# Reading an antibody interface on a bacterial S23 ribosomal protein

The surface that this antibody Fv covers on the bacterial S23 ribosomal protein is built from helices and their adjoining loops, with nonpolar side chains lying among charged ones.

Target: MEKRHQKLDVWRDAMTLVEVIYRLTAAFPSDEKFGLTAQLRRAAVSVPSNIAEGAARTSRTEYVRFLSIARGSLAEIDTQIEIARRLGYLPSDRDIDETVQKVFARLNALIKRLSSPPQES

Starting design: VH: QVQLQQSGPRLVRPSQTLSLTCAISGDSVTSSGRYWSWIRQSPSRGLEWLGRTGYFGRWKNDYAVSVKSRITVNPDTSRNQFTLQLNSVTPEDTALYYCAREGSGRTGLFGAFAYWGQGTLVTVSS VL: QSALTQPASVSGSPGQSITISCTGTSSDVGGGLFDSWYQQHPDKAPKVLLYEVSKRPSGVSSRFSGSKSGNTASLTISGLQAEDQADYHCSSVAVLSGAVFGGGTKLTVL

The two are predicted to dock like this:
């Protein structure tokens, strides 16, 4: 019940992040098409893909393993956004930071819950 | 205060090359993180972005698909200006041509054309 | 003609609010976050009113506001005044090609 709702929310927020990344990278110079644009989009797609794959596993250990891969891709996105800002391809405001942090928070909370011993209820 | 001053011929014969120049004051064409663009306006097509050049650690150029085979935009760092060359013009290239500066993450006004030249009406006719 | 669709004309009376729409026609046009709006009076260069959908440059009246829903950006002019009579253009990012402009909207103040 609560676990299923949390999984749905994190996946939905990750899908929103993909849309935001595609919109942001549309502003990049055309010579980045196969460079930073492609790298950022690939990392963005990896986040909801690994969440979905983890959720399809029957083992809690495997679920956490895929969520950890998704979190790694999110850290890659965070770094590549900073690279884009330093290159002048993005405005310096913080709109995307809130989206990235929201997904980080949901991933960390879910990993923590799945890594804790289950309680008898 | 950023100002853009255009110069160039107002009449060009078909098949020739249209060449326009935009002189920059209050900024530098080599300043990092902004684009220097050419935009034209005609009654039939409205505003039409043509292309840009910008320095982002190296010179980067982007051109509209409709003119990509015929257009070149070049910086001239010694004169603090940039140029448009449009080859093989036809009467359909008759338009009011503007240069403009596009903002970036370094300048503010991201993606906006906040500074425009005065415009040059170019007629392509025999 | 243009990959961004605007109404050809709109009209309103002084004091009213009006809205001009700008809709992208493909997923490759209008990245969504970097739309801008321009006002153009006759024989003048365009003047930027809004950038990044809703941000207003210094010196632009707060009567001009912007929003976006899906692929449609909107410019709203409140408290319409006679001097608002002009052409209005939207612009957006085109993937791999820099910028693109809408066809323009003529605003008539009645």
């Amino acid at each position: 019940m609560e676990k299923r709702h949390q999984k749905l929310d994190v996946w939905r927020d990750a899908m929103t992040l993909v849309e935001v990344i595609y919109r942001l990278t549309a502003a990049f110079p055309s010579d980045e098409k196969f460079g930073l644009t492609a790298q950022l989009r690939r990392a963005a797609v990896s986040v909801p893909s690994n969440i979905a794959e983890g959720a399809a596993r029957t083992s809690r250990t495997e679920y956490v393993r895929f969520l950890s891969i998704a979190r790694g891709s999110l850290a890659e996105i965070d770094t590549q956004i900073e690279i884009a800002r330093r290159l002048g391809y993005l405005p310096s405001d913080r709109d995307i930071d809130e989206t990235v942090q929201k997904v980080f928070a949901r991933l960390n909370a879910l990993i923590k819950r799945l890594s804790s011993p289950p309680q008898e209820s | 205060q950023v100002q853009l001053q255009q110069s160039g011929p107002r009449l060009v014969r078909p098949s020739q090359t249209l060449s326009l120049t935009c002189a920059i004051s209050g900024d530098s064409v080599t300043s990092s993180g902004r684009y220097w663009s050419w935009i034209r306006q005609s009654p039939s097509r409205g505003l039409e972005w043509l292309g840009r050049t910008g320095y982002f650690g190296r010179w980067k150029n982007d051109y509209a698909v409709s003119v990509k085979s015929r257009i070149t935009v070049n910086p001239d760092t010694s004169r603090n200006q940039f140029t448009l060359q449009l080859n093989s013009v036809t009467p359909e290239d008759t338009a009011l041509y503007y240069c403009a500066r596009e903002g970036s993450g370094r300048t503010g006004l991201f993606g906006a054309f906040a500074y425009w030249g005065q415009g040059t009406l170019v007629t392509v006719s025999s | 003609q243009s990959a961004l669709t605007q109404p050809a004309s709109v009209s309103g009376s002084p004091g009213q609010s009006i809205t001009i729409s700008c809709t992208g026609t493909s997923s490759d046009v209008g990245g969504g976050l970097f739309d801008s709006w321009y006002q153009q009076h006759p024989d003048k260069a365009p003047k930027v009113l809004l950038y990044e959908v809703s941000k207003r440059p210094s010196g632009v009246s707060s009567r001009f506001s912007g929003s976006k829903s899906g692929n449609t950006a909107s410019l709203t002019i409140s408290g319409l005044q006679a001097e608002d009579q002009a052409d209005y253009h939207c612009s957006s990012v085109a993937v791999l090609s820099g910028a693109v402009f809408g066809g323009g909207t003529k605003l008539t103040v009645l």

All structures and binding outcomes here are computational estimates, and none has been measured. Binder residues are labelled heavy or light and numbered sequentially along each chain. Each trial is compared with the parent sequence, meaning the best design so far.

## Trial 1

Problem: Light Val95, in CDR-L3, only grazes target Ala26. Does light Val95Asp compromise predicted binding relative to the parent sequence?

Solution: No, it is a predicted improvement and is carried forward. The aspartate rests against target Ala26 and forms a salt bridge with target Arg41. Pairing with that positive charge probably explains the gain.

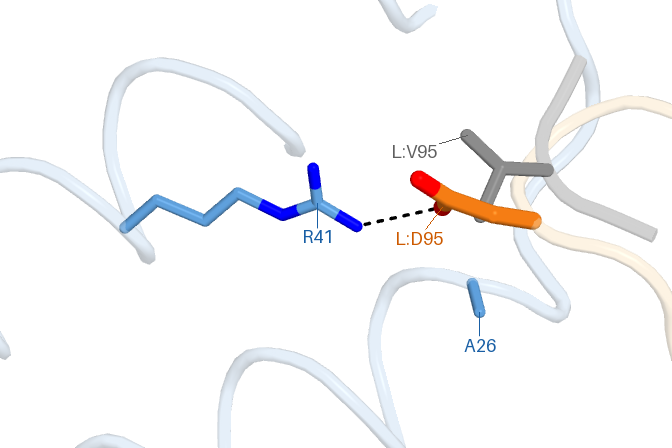
Light Val95Asp beside target Ala26 and Arg41, with the old side chain gray, the new one orange and target residues blue. Here and below, any dashes link polar atoms that lie close in one sampled model; only those that persist from model to model count as bonds in the text.

## Trial 2

Problem: Light Phe34, in CDR-L1, lies against target Leu24, Ala27 and Pro91. Light Leu96, in CDR-L3, touches target Lys33 and shares a backbone hydrogen bond with target Ala26. Would switching to light Phe34Leu + Leu96Asp improve modelled binding?

Solution: Yes, it is a modelled improvement, and both mutations stay. The aspartate makes a salt bridge with target Lys33, while the smaller leucine only skims the target. The charge pair may outweigh the lost packing, but neither mutation is tested alone.

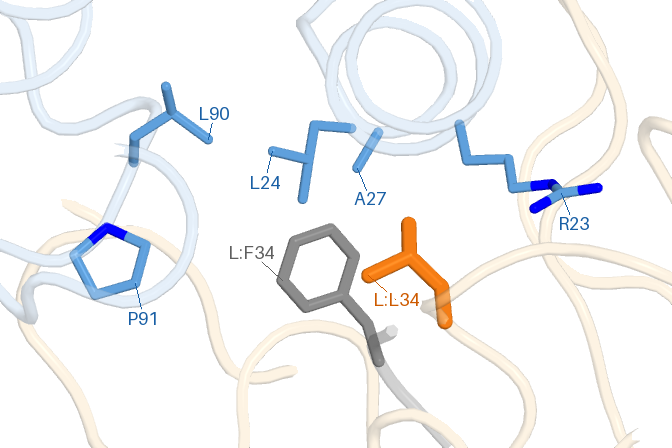
Light Phe34Leu with target Arg23, Leu24, Ala27, Leu90 and Pro91.

## Trial 3

Problem: Light Gly32, in CDR-L1, brushes target Arg23. True or false: light Gly32Tyr is expected to outperform the parent sequence.

Solution: False, it is expected to underperform, so glycine stays. The tyrosine finds no lasting contact, light Leu33 leaves target Val20, and heavy Arg52 loses its hydrogen bond to target Ala27. The added bulk may shift how the antibody sits.

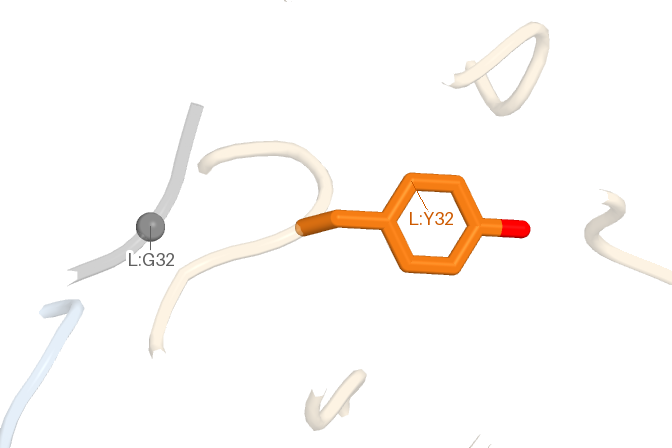
Light Gly32Tyr, with the old binder overlaid on the new pose and no target residue near enough to draw.

## Trial 4

Problem: The backbone of light Gly31, in CDR-L1, hydrogen-bonds to target Arg23. Would light Gly31Tyr be predicted to lose grip on the target?

Solution: No, its predicted grip is about the same, and the parent sequence stands. The hydrogen bond survives, presumably because it needs no particular side chain.

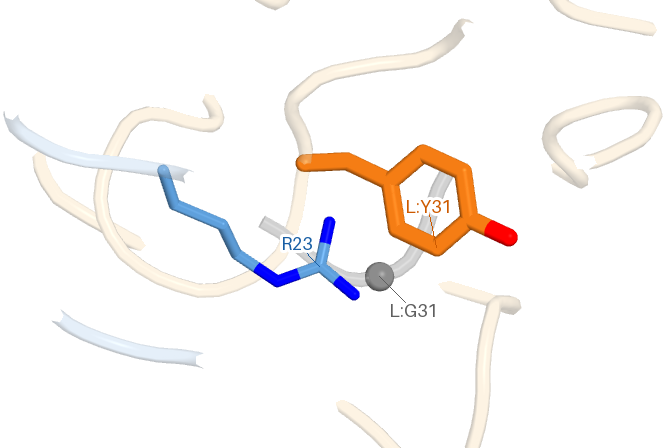
Light Gly31Tyr near target Arg23, with the old binder overlaid on the new pose.

## Trial 5

Problem: Heavy Tyr35, in CDR-H1, makes glancing contact with target Ala27, Phe28 and Pro29. Is heavy Tyr35Trp predicted to strengthen or weaken binding?

Solution: It is predicted to strengthen binding and joins the parent sequence. Tryptophan settles against target Pro29, and its broader aromatic face probably covers the proline ring better. Charged contacts also rearrange: light Glu52 gains a salt bridge with target Arg94, while light Lys55 loses one with target Asp95.

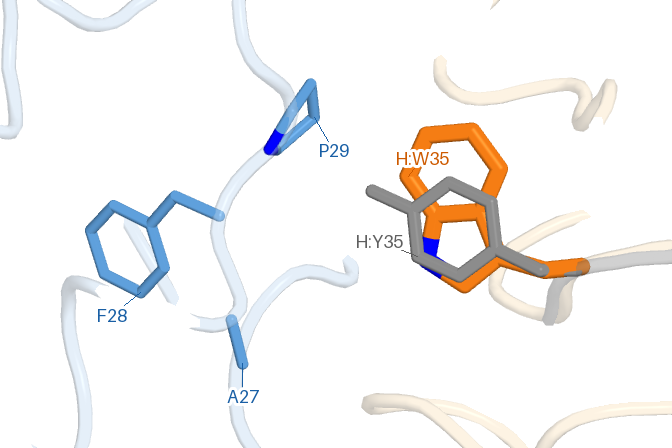
Heavy Tyr35Trp with target Ala27, Phe28 and Pro29.

## Trial 6

Problem: Heavy Gly105, in CDR-H3, hydrogen-bonds to target Gly88, backbone to backbone. Does heavy Gly105Ser compromise computed binding?

Solution: Yes, computed binding suffers greatly, and glycine is retained. Serine still bonds to the backbone of target Gly88, but neighbouring heavy Arg106 loses its hold on target Arg86 and Gly88. Even a small side chain seems to disturb this close approach.

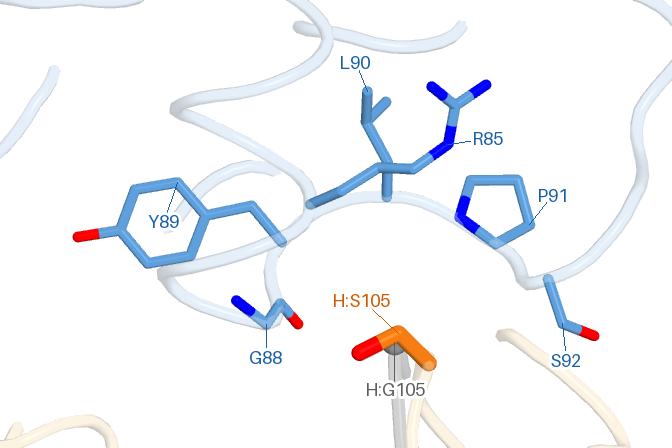
Heavy Gly105Ser with target Arg85 and the stretch from Gly88 to Ser92.

## Trial 7

Problem: Heavy Arg58, in CDR-H2, forms a salt bridge with target Asp31. Would adopting heavy Arg58Lys improve predicted binding?

Solution: No, the prediction is a lateral change, so arginine stays. Lysine scarcely reaches target Asp31. The lost bridge may matter little because heavy Lys60 also pairs with that aspartate.

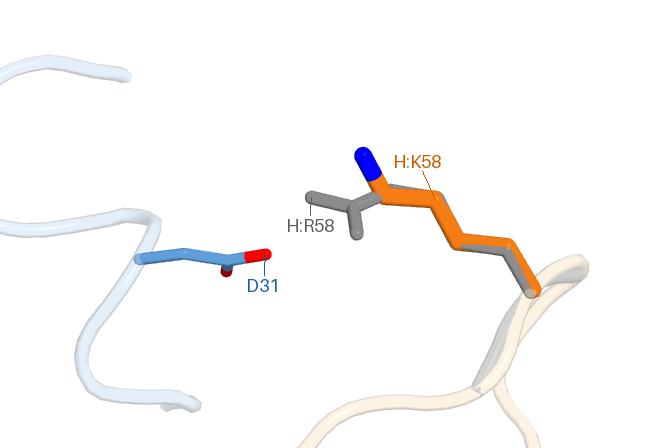
Heavy Arg58Lys beside target Asp31.

## Trial 8

Problem: Light Asp95 pairs with target Arg41. True or false: light Asp95Arg would outperform the parent sequence in modelled binding.

Solution: False, it is modelled to underperform and is set aside. The salt bridge disappears, leaving only faint contact with target Arg41, probably because the two positive charges repel.

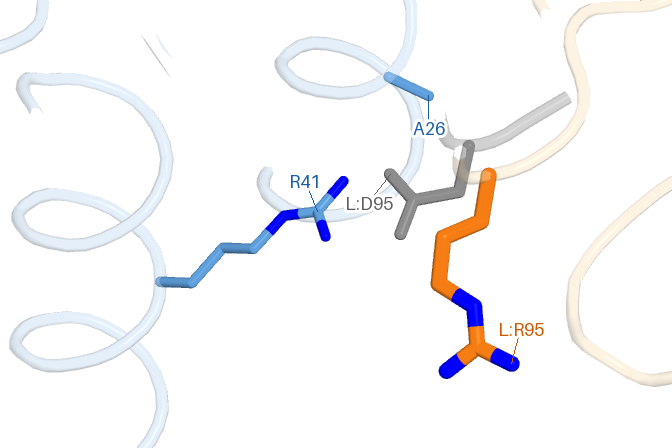
Light Asp95Arg with target Ala26 and Arg41.

## Trial 9

Problem: Heavy Arg52, in CDR-H2, hydrogen-bonds to the backbone of target Ala27. Would heavy Arg52Met be expected to lose grip?

Solution: Yes, its expected grip loosens sharply, and arginine remains. No reliable pose emerges, so the new contacts are unknown. Methionine's side chain cannot donate that hydrogen bond, although this may be only part of the reason.

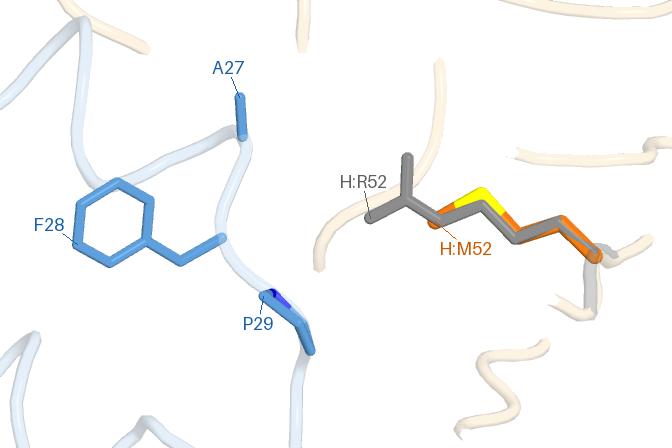
Heavy Arg52Met overlaid on the earlier design's pose, with target Ala27, Phe28 and Pro29.

## Trial 10

Problem: Heavy Trp35 rests on target Pro29, and light Lys55, in CDR-L2, sits near the like charge of target Arg94. Is heavy Trp35Phe + light Lys55Trp predicted to strengthen or weaken binding?

Solution: The pair is predicted to weaken it greatly and is dropped. Phenylalanine still meets target Pro29, while the new tryptophan has no stable target partner. These contacts do not explain so large a loss, and neither mutation can be singled out.

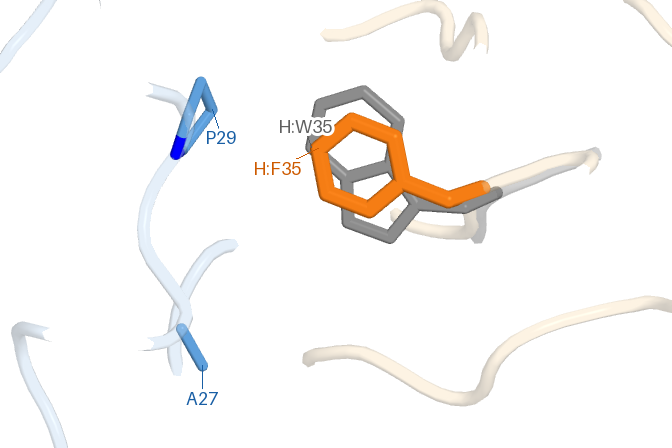
Heavy Trp35Phe with target Ala27 and Pro29.

## Trial 11

Problem: Heavy Lys60, in CDR-H2, touches target Pro29, forms salt bridges with target Asp31 and Glu32, and hydrogen-bonds to target Tyr89. Light Asp95 pairs with target Arg41. Does heavy Lys60Ser + light Asp95Val compromise predicted binding?

Solution: No, it is predicted to roughly match the parent sequence, which is kept. Both positions lose their salt bridges, but heavy Arg58 takes over the bonds to target Glu32 and Tyr89. That may compensate for the lysine, though it leaves unclear why losing the aspartate is tolerated here.

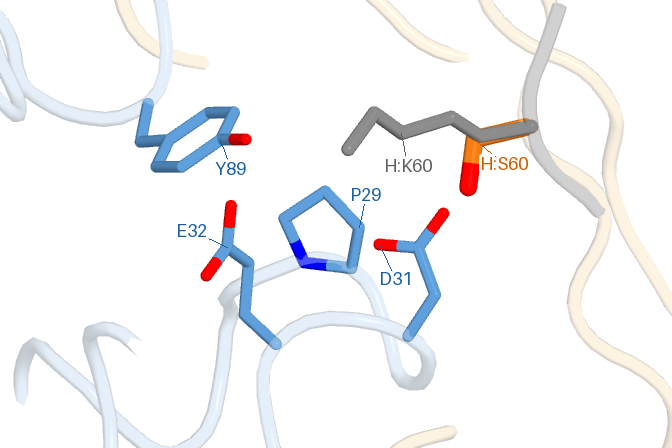
Heavy Lys60Ser with target Pro29, Asp31, Glu32 and Tyr89.

## Trial 12

Problem: Heavy Phe110, in CDR-H3, nestles against target Leu90 and Pro91. Would moving to heavy Phe110Tyr improve computed binding?

Solution: No, it is a computed setback, so phenylalanine stays. Tyrosine hydrogen-bonds to the backbone of target Leu24 and Tyr89 and contacts target Leu24, Ala27 and Pro91, but no longer rests on target Leu90. The new bonds may not repay the cost of burying a hydroxyl among nonpolar side chains.

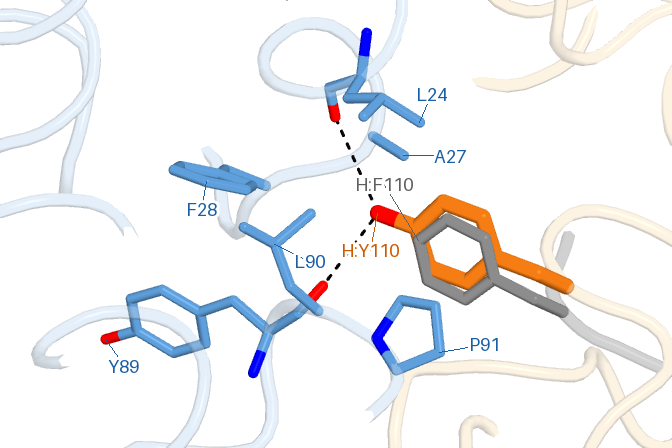
Heavy Phe110Tyr among target Leu24, Ala27, Phe28, Tyr89, Leu90 and Pro91.

## Trial 13

Problem: Light Asp95 forms a salt bridge with target Arg41. True or false: light Asp95Glu is predicted to outperform the parent sequence.

Solution: False, the prediction is about a tie, and aspartate stays. Glutamate keeps the bridge, suggesting that either acid can reach. Heavy Arg52 loses its bond to target Ala27 here, so that bond alone is unlikely to explain trial 9.

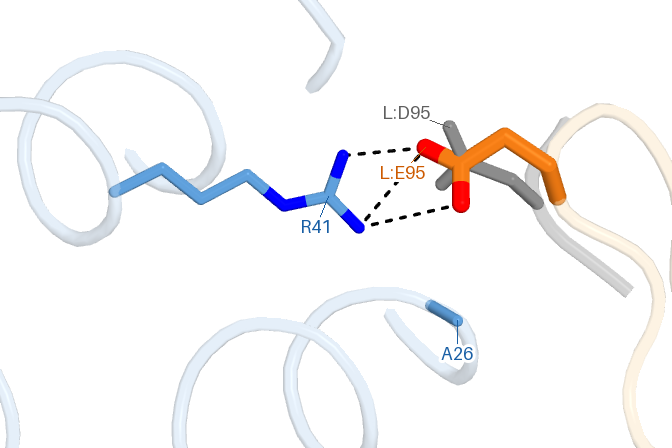
Light Asp95Glu with target Ala26 and Arg41.

## Trial 14

Problem: Heavy Gly105 shares a backbone hydrogen bond with target Gly88. Would heavy Gly105Ile loosen the modelled grip?

Solution: Yes, the modelled grip is far looser, and glycine is kept. The variant cannot be placed on the target with confidence. Together with the serine result, this suggests that the position lacks room for a side chain or needs glycine's backbone freedom.

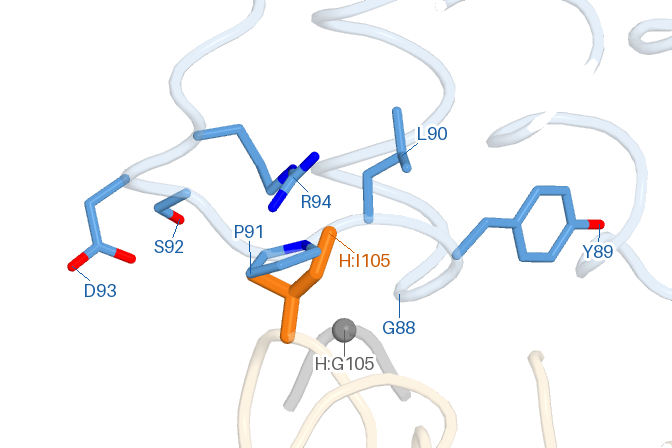
Heavy Gly105Ile overlaid on the earlier design's pose, with target Gly88 through Arg94.

## Trial 15

Problem: Light Val93, in CDR-L3, sits against target Ala26 and Ala27. Is light Val93Leu predicted to strengthen or weaken binding?

Solution: Neither; predicted binding stays about the same, and valine remains. Leucine covers the same alanines, so either aliphatic side chain appears adequate.

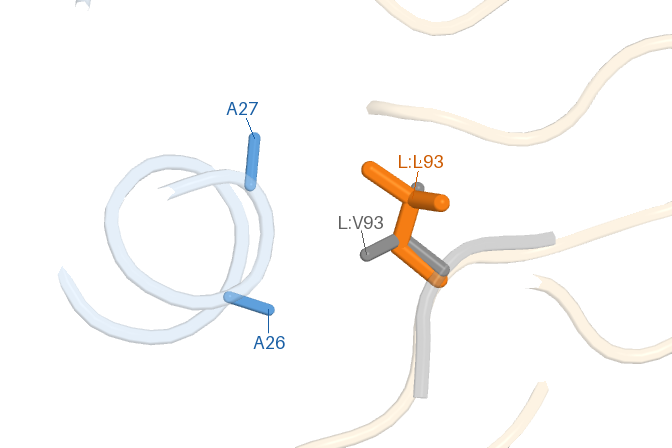
Light Val93Leu with target Ala26 and Ala27.

## What the predictions favor

The best design in the series carries heavy Tyr35Trp and light Phe34Leu + Val95Asp + Leu96Asp. It is predicted to bind far better than the starting design, and its interface is modelled with confidence.

Best design: VH: QVQLQQSGPRLVRPSQTLSLTCAISGDSVTSSGRWWSWIRQSPSRGLEWLGRTGYFGRWKNDYAVSVKSRITVNPDTSRNQFTLQLNSVTPEDTALYYCAREGSGRTGLFGAFAYWGQGTLVTVSS VL: QSALTQPASVSGSPGQSITISCTGTSSDVGGGLLDSWYQQHPDKAPKVLLYEVSKRPSGVSSRFSGSKSGNTASLTISGLQAEDQADYHCSSVADDSGAVFGGGTKLTVL

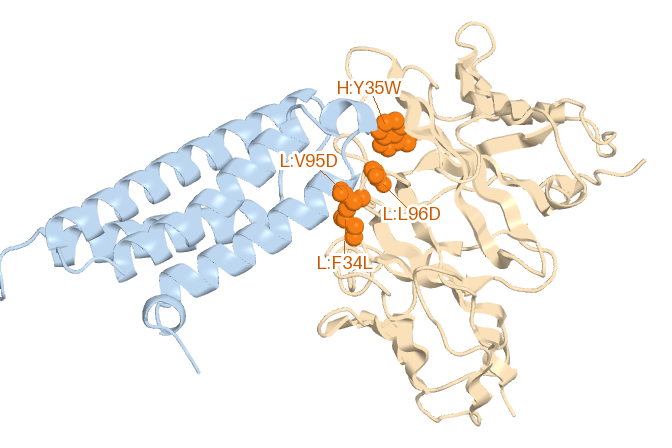
The whole final complex, with the target pale blue, the binder pale orange and side chains that differ from the start as orange spheres.

On the target's nonpolar patch, the predictions favor aromatic rings: heavy Trp35 on target Pro29, and heavy Phe110 on target Leu90 and Pro91. Valine or leucine at light 93 suits target Ala26 and Ala27. Along the target's backbone, they strongly favor heavy Gly105 beside target Gly88 and heavy Arg52 beside target Ala27.

They also favor complementary charges. Either acid at light 95 pairs with target Arg41, and light Asp96 pairs with target Lys33, though its benefit is tested only alongside light Phe34Leu. Basic residues at heavy 58 and 60 face target Asp31 and Glu32 and seem partly able to cover for each other.

The predictions argue against a side chain at heavy 105, methionine at heavy 52, a hydroxyl on heavy Phe110, tyrosine at light 32, arginine at light 95, and the combination heavy Trp35Phe + light Lys55Trp.